Target, a capsid cement protein from Pseudoalteromonas (possibly a single domain of it): MKNYIQDGKSLEFTAPTGGVVSGNLYIIGSTVVIASVSAEEGERFNGRTEGVFELPKVASVSAGEGDAAKWLTSSKSVSSASGSKVVGVFAVPAIATETTCTVRLVQTVVA

Starting binder, a 68-residue minibinder: NNSSRREERAVSRFQQLYAEFVTASPEELRQILERAERLLQQPGDGPDNEDLREDIRDLMSAIRERLA

Predicted complex (target, then binder):
């Protein structure tokens, strides 16, 4: 295939205002990214655009396997109930008392 | 920095409303909706303010859908 470049599972991005911290989730443009390294604002960094990750979860919500994982940007946490953007799905069920969850990243339609 | 302190308080108020929303009865949801509407009208225009406004709007939509 003449126009293939790469799988796109890890891409290079410019760190937004405030920089990025390794392992944290960022929405850069319309792309959901887990930073592979830490970087200061304006620096280039590699981020994962797919995969299964442990992320902070809002307490008191539960979710079934396959439920939409929504990002509460102001709280930097996943919820099943409401959020600014769907960032993936719960890869395993999550119970209300857990403060972390397991999410398979899914890139949604760009706006 | 007064703007930063106001933003932090607004985020805390949102997080409290969110926790109440998760287990709320229909009567409580109506009260939470009113409180969310008031919180949405606080002044501020930074990126953190816009993120917070969007989270509040999403909460209000979720409440309205549950009450419908």
């Amino acid at each position: 295939m003449k126009n293939y470049i790469q799988d796109g599972k890890s891409l290079e991005f410019t760190a937004p205002t405030g920089g990025v911290v390794s392992g944290n989730l960022y929405i850069i443009g319309s792309t959901v990214v887990i930073a592979s390294v830490s970087a200061e604002e304006g620096e280039r960094f590699n981020g994962r655009t797919e995969g299964v990750f442990e992320l902070p979860k809002v307490a008191s919500v539960s979710a079934g396997e396959g439920d939409a994982a929504k990002w509460l940007t102001s709280s930097k946490s996943v919820s099943s109930a409401s959020g600014s953007k769907v960032v993936g799905v719960f890869a395993v069920p999550a119970i209300a008392t857990e403060t972390t969850c397991t999410v398979r990243l899914v890139q949604t339609v760009v706006a | 920095n007064n703007s930063s302190r106001r933003e932090e308080r607004a985020v805390s108020r949102f997080q409290q409303l969110y926790a109440e929303f998760v287990t709320a009865s229909p009567e409580e949801l109506r009260q939470i909706l009113e409180r969310a509407e008031r919180l949405l009208q606080q002044p501020g225009d930074g990126p953190d303010n816009e993120d917070l406004r969007e989270d509040i709007r999403d909460l209000m939509s979720a409440i309205r859908e549950r009450l419908a």

The site is largely small and polar. It takes in the target's loop from Val58 to Ser62, its strand residue Leu72, and the serine-rich stretch from Thr73 to Ser84. Binder helices 1 and 3 face it. All structures and outcomes here are computed, not measured. Each round makes substitutions in the reference, the best binder so far.

Problem 1. Binder Tyr18, on helix 1, rests against target Val58 and Leu72 and hydrogen-bonds to Ser79 and Ser82. Binder Val22 meets target Ser60 and Val61. Does Tyr18Ile/Val22Tyr send predicted binding up, down, or leave it flat?

Solution. Down, and no reliable pose emerges. Isoleucine cannot make tyrosine's side-chain hydrogen bonds, and a ring at 22 may crowd the target loop, but their effects cannot be separated.

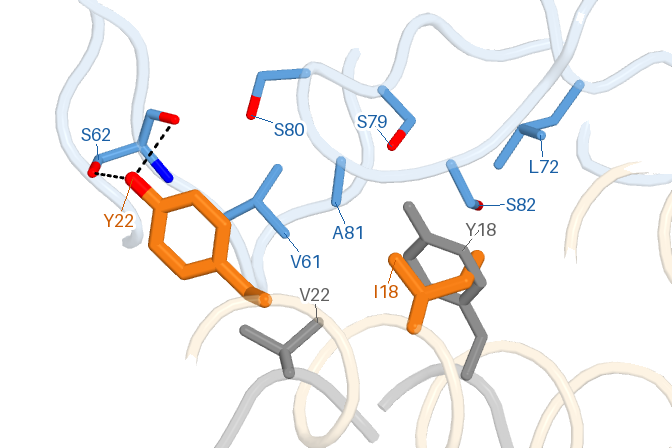
Tyr18Ile/Val22Tyr near target Val61, Leu72 and Ser79 to Ser82, with old side chains gray, new ones orange and target residues blue. Throughout, dashed lines are the polar contacts of just the one model drawn; the text goes by what most predictions agree on, which may be fewer bonds.

Problem 2. Binder Leu52, on helix 3, lies against target Ser74. Would skipping Tyr18Val/Leu52Tyr mean missing a better predicted binder?

Solution. No, modelled binding declines sharply and the placement is uncertain. Valine gives up reach at 18, while tyrosine may be too bulky at 52.

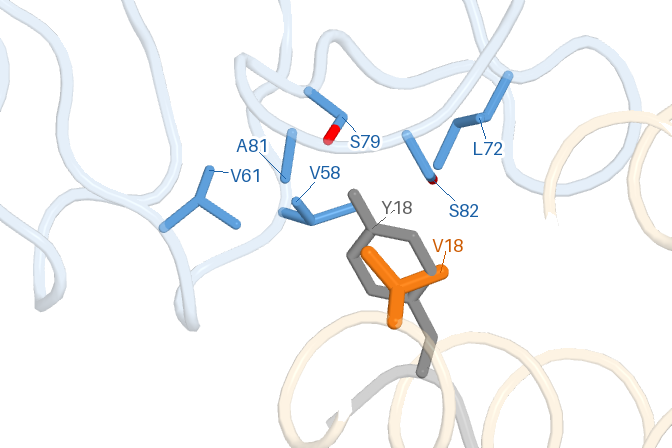
Tyr18Val with target Val58, Leu72, Ser79 and Ser82.

Problem 3. Binder Glu54 only grazes target Ser84. Is Tyr18Gln/Glu54Leu predicted to bind more weakly or more strongly than the reference?

Solution. More weakly, without a dependable pose. Glutamine can form hydrogen bonds, but may be a poor partner for the target's nonpolar Val58 and Leu72. Leu54 could also contribute.

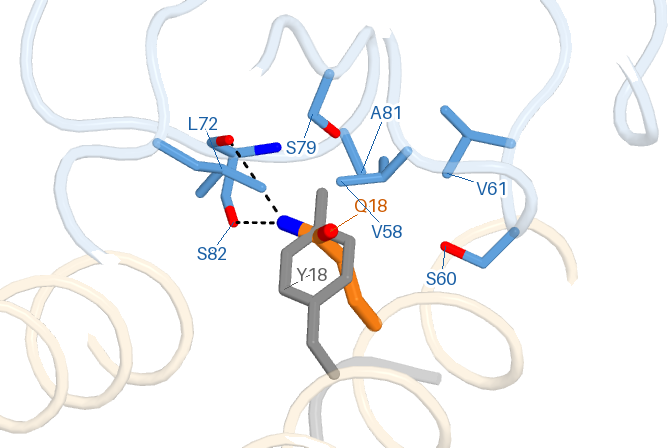
Tyr18Gln with target Val58, Leu72, Ser79 and Ser82.

Problem 4. Binder Phe21 brushes target Ala81, and binder Asp58 sits against target Gly83 while hydrogen-bonding to the Ser84 backbone. Identify the predicted impact of Tyr18Phe/Phe21Tyr/Asp58Tyr.

Solution. Computed binding strength decreases, and the complex is poorly defined. Position 18 keeps its ring but loses its hydroxyl, and a large ring at 58 may fit badly against the target backbone.

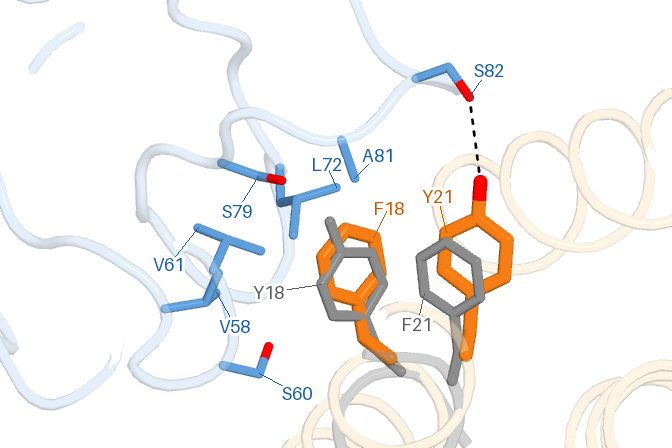
Tyr18Phe/Phe21Tyr with target Leu72, Ser79, Ala81 and Ser82.

Problem 5. Binder Leu59 lightly touches target Ser82, as binder Glu54 does target Ser84. What happens to predicted binding with Glu54Gln/Leu59Ser?

Solution. It stays about level, so the reference stands. Neither new residue keeps a lasting contact, and binder Phe14 slips off target Leu72. These contacts seem to matter little in this design.

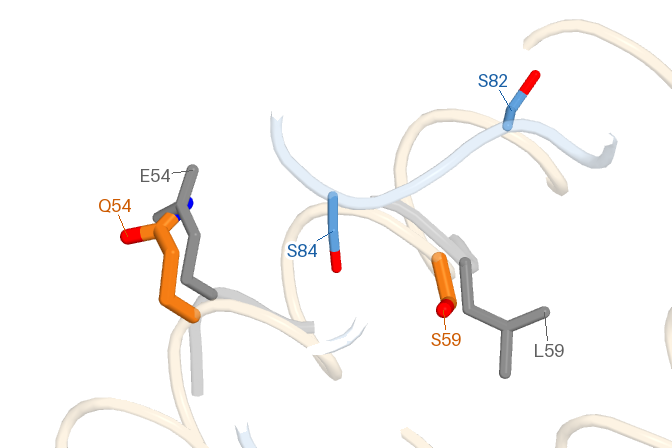
Glu54Gln/Leu59Ser with target Ser82 and Ser84.

Problem 6. In the reference, binder Phe14 leans on target Leu72. Suppose Phe14Tyr/Tyr18Phe/Asp58Glu were introduced. What would binding be expected to do?

Solution. It would probably weaken greatly, and no trustworthy pose is found. The substitutions look conservative, but they add a hydroxyl near a nonpolar partner, remove one that bonded to target serines, and lengthen a hydrogen-bonding acid. Any could be responsible.

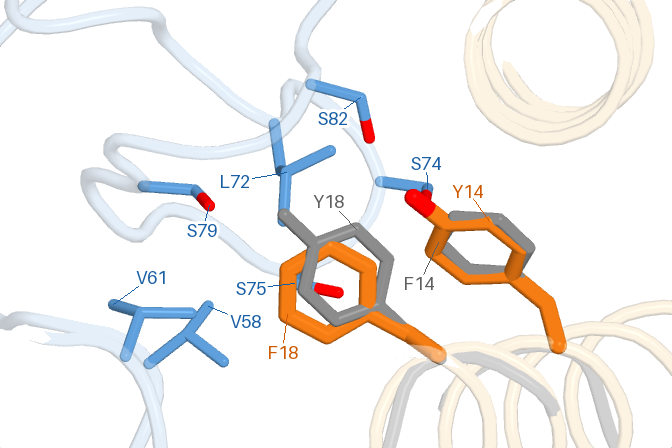
Phe14Tyr/Tyr18Phe overlaid on the reference pose, near target Leu72, Ser74, Ser79 and Ser82.

Problem 7. Binder Gln15 hydrogen-bonds to target Ser75, and binder Tyr18 still spans target Leu72, Ser79 and Ser82. Up, down, or flat: how does Gln15His/Tyr18Ile affect predicted binding?

Solution. Up, and this becomes the reference. His15 keeps the bond to target Ser75, while Ile18 only skims target Ser60, Val61, Leu72 and Ser82. On helix 3, binder Asp55 gains a salt bridge to target Lys85, and binder Asp58 gains packing and a further hydrogen bond at target Ser84. Binder Val22 loosens from target Val61.

A smaller residue at 18 may let helix 3 settle closer. Ile18 also appeared in round 1, so its value seems to depend on the substitutions beside it.

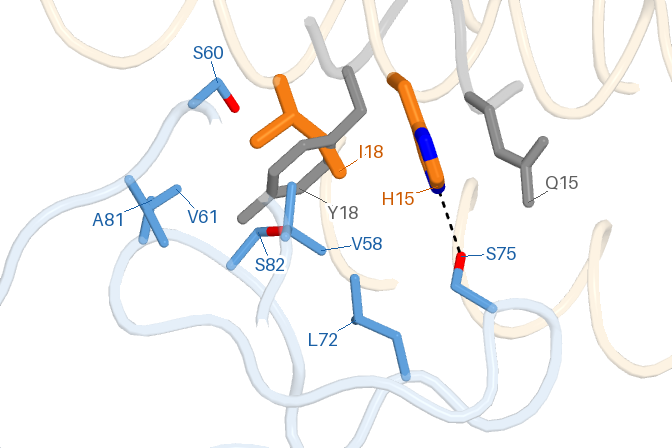
Gln15His/Tyr18Ile with target Val58, Leu72, Ser75 and Ser82.

Problem 8. Binder His15 bonds to target Ser75, binder Val22 grazes target Ser60, Val61 and Ala81, and binder Glu54 now pairs with target Lys85. Would leaving out His15Asn/Val22Leu/Glu54Tyr forfeit a better predicted binder?

Solution. No, computed binding falls steeply, with no settled pose. Tyrosine cannot form the salt bridge, asparagine may fall short of target Ser75, and leucine offers the nearby serines no polar group.

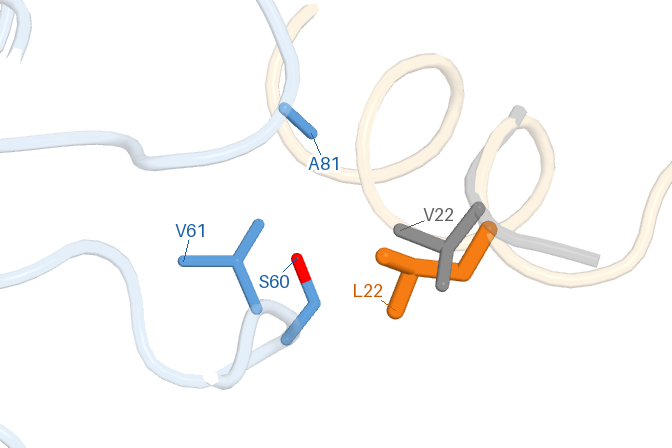
Val22Leu overlaid on the reference pose, with target Ser60, Val61 and Ala81.

Problem 9. Binder Glu7 has no lasting target contact, Val22 has only light ones, and Asp58 lies against target Gly83 and bonds to Ser84. Should Glu7Phe/Val22Gln/Asp58Thr be predicted weaker or stronger?

Solution. Stronger, most likely, and all three carry forward. Gln22 lies against target Val61 and hydrogen-bonds to Ser80 and the Ser62 backbone. Thr58 keeps only the target Gly83 contact, Phe7 makes none, and binder Ala19 now meets target Ser60. The gain comes despite losing the salt bridges to target Lys85. Glutamine's long, amide-tipped side chain, linking two target loops, is a plausible cause, though it is not tested alone.

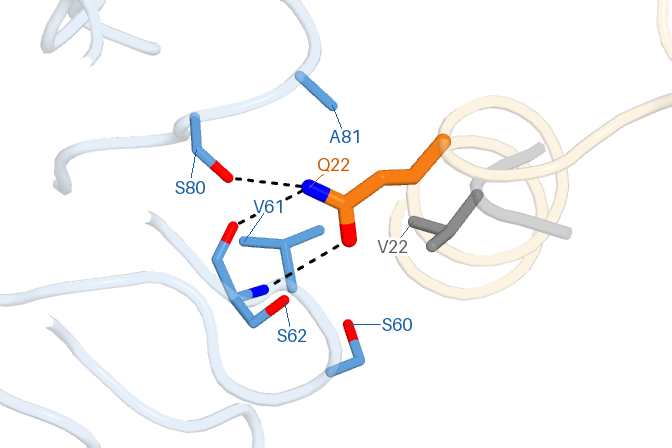
Val22Gln with target Val61, Ser62, Ser80 and Ala81.

Problem 10. Binder Asn1 and Gln42 sit in loops with no persistent target contact. What is the computed impact of Asn1Ser/Gln42Lys?

Solution. Predicted binding is essentially unaffected, and the reference is kept. The new residues also stay clear of the target, which probably explains the result.

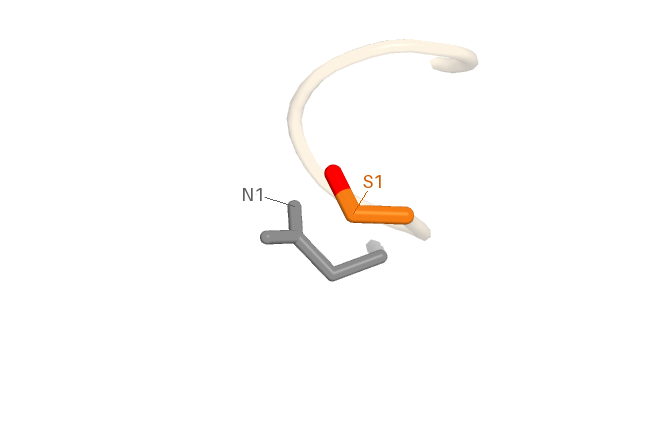
Asn1Ser, with no target residue near enough to draw.

Problem 11. Binder Phe21 rests on target Ala81. Binder Asp55 touches target Leu72 and hydrogen-bonds to the Thr73 and Ser74 backbone and the Ser74 side chain. What does Phe21Trp/Asp55Glu do to modelled binding?

Solution. It decreases severely, leaving the pose in doubt. Backbone hydrogen bonds demand precise geometry, so glutamate's extra carbon may misplace the carboxylate. Tryptophan may also be too large.

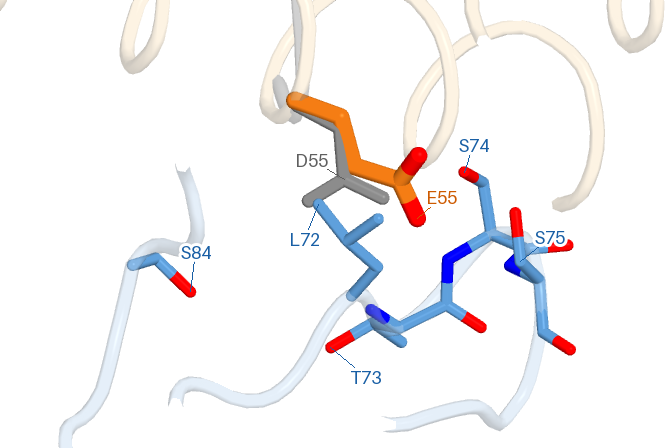
Asp55Glu overlaid on the reference pose, with target Leu72, Thr73 and Ser74.

Problem 12. Binder Ala19 contacts target Ser60, and binder Leu52 contacts target Ser74. If Ala19Gly/Leu52Gln were introduced, what would be predicted for binding?

Solution. It would probably weaken a great deal, and the binder finds no clear position. Glycine removes the contacting methyl group and tends to destabilize helices, while glutamine replaces a nonpolar surface with a polar one.

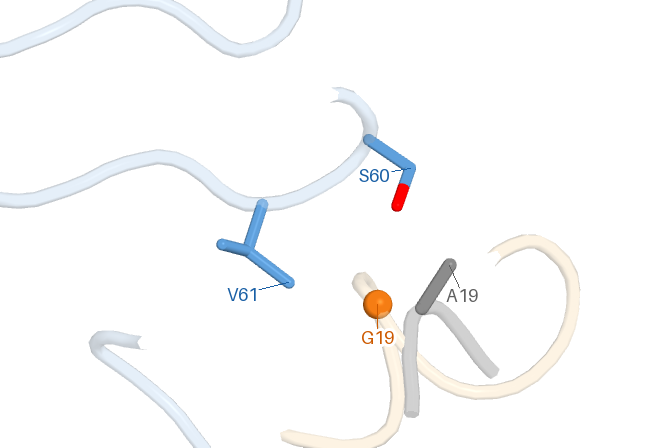
Ala19Gly overlaid on the reference pose, with target Ser60 and Val61.

Problem 13. Binder Ile18 skims target Val61, Leu72, Ser79 and Ala81. Binder Leu52 and Leu59 meet target Ser74 and Ser82, respectively. Is predicted binding up, down, or flat with Ile18Val/Leu52Asp/Leu59Lys?

Solution. Far down, with no credible pose. Charging two leucine positions may disrupt both the interface and the binder's own packing, and valine shortens the reach at 18.

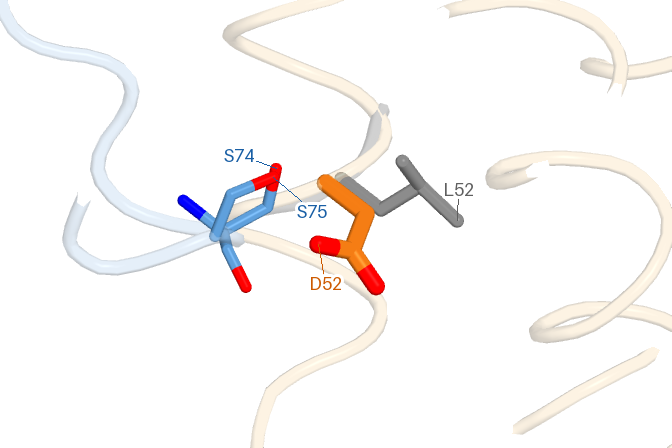
Leu52Asp overlaid on the reference pose, with target Ser74 and Ser75.

Problem 14. Binder Phe14 lies against target Leu72, while binder Ala62 has no regular partner. Would passing over Phe14Leu/Ala62Asp mean missing a better predicted binder?

Solution. Yes, it is predicted to bind better and becomes the reference. Asp62 hydrogen-bonds to target Ser82, and Leu14 just brushes target Ser74. Binder Ile18 and Phe21 close onto target Ser82 as binder Leu59 leaves it, and binder Gln22 gains target Ala81. The new bond, the smaller side chain at 14, or both may seat this target loop more snugly.

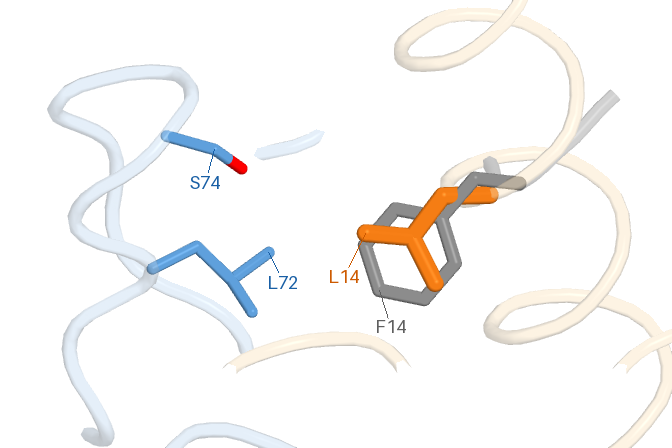
Phe14Leu with target Leu72 and Ser74.

Problem 15. Binder Phe21 now covers target Ala81 and Ser82, and binder Asp55 retains its bonds to target Thr73 and Ser74. Is Phe21Leu/Asp55Val expected to bind more weakly or more strongly?

Solution. Much more weakly, with no convincing pose. Valine cannot make aspartate's side-chain hydrogen bonds, and leucine offers less surface than a ring. As in round 11, positions 21 and 55 change together, so the blame cannot be divided.

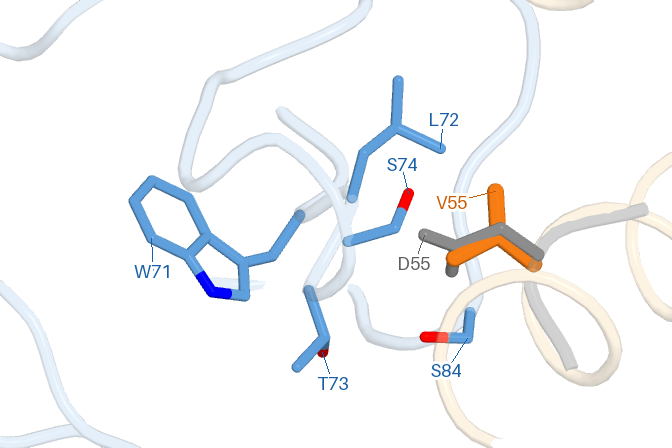
Asp55Val overlaid on the reference pose, with target Leu72, Thr73 and Ser74.

Problem 16. Binder Phe7 now grazes target Ser74, and binder Glu50 has no stable target contact. Identify the predicted effect of Phe7His/Glu50Asp.

Solution. Computed binding strength increases, and both carry forward. His7 likewise grazes target Ser74, Asp50 stays clear, and binder Phe21 loses target Ser82. These contacts do not explain the gain.

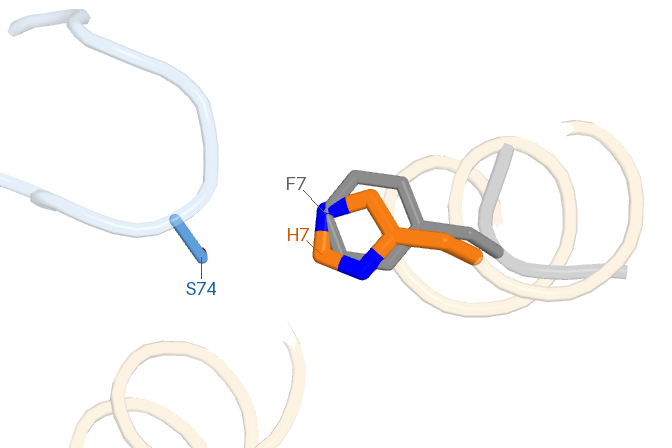
Phe7His with target Ser74.

Problem 17. Binder Val11 lightly touches target Ser74 and Ser75. Binder Gln22 contacts target Val61 and Ala81 and bonds to Ser62 and Ser80. What happens to predicted binding with Val11Gln/Gln22Thr?

Solution. It decreases sharply. Gln11 gains a hydrogen bond to the target Ser74 backbone, and binder His15 gains a backbone-mediated one with target Ser60. Thr22, however, only brushes target Val61 and Ala81. Threonine is probably too short to bridge the loops, and the new bonds apparently do not compensate.

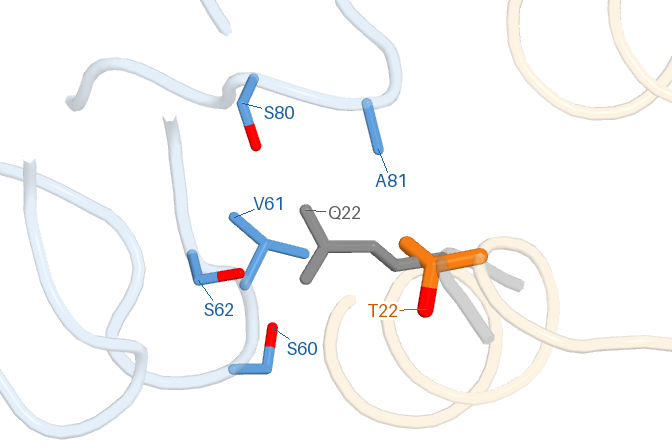
Gln22Thr with target Val61, Ser62, Ser80 and Ala81.

The best design is the reference from round 16: NNSSRRHERAVSRLHQLIAEFQTASPEELRQILERAERLLQQPGDGPDNDDLREDIRTLMSDIRERLA

It carries Glu7His/Phe14Leu/Gln15His/Tyr18Ile/Val22Gln/Glu50Asp/Asp58Thr/Ala62Asp. It is predicted to bind far better than the starting binder, and its interface is modelled with confidence.

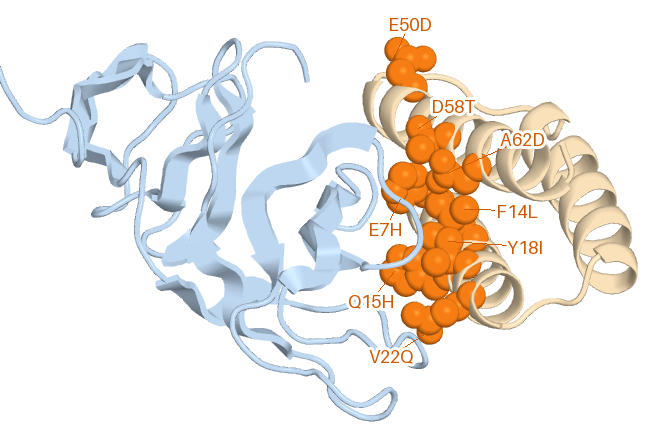
The final complex, with the target pale blue, the binder pale orange and side chains that differ from the start as orange spheres.

The predictions favor well-placed hydrogen bonds to this target's serines and backbone, supported by modest nonpolar packing. Every round changes several residues, so each preference is an inference.

On binder helix 1, they favor histidine at 15, reaching target Val58 and Ser75, together with isoleucine at 18 against target Leu72 and Ser82. Alanine at 19 fits target Ser60, phenylalanine at 21 covers target Ala81, and a long polar glutamine at 22 links target Ser62 and Ser80.

On helix 3, they favor a short carboxylate at 55 for target Thr73 and Ser74, flanked by binder Asp51 and a nonpolar Leu52. Binder Glu54 and a compact threonine at 58 lie against the target's Gly83 and Ser84 stretch, and aspartate at 62 bonds to target Ser82. Salt bridges to target Lys85 appear dispensable.

The predictions argue against replacing binder Phe21, Leu52 or Asp55, against glycine at 19, against shorter or nonpolar substitutes for Gln22, and against tyrosine at 22, 54 or 58.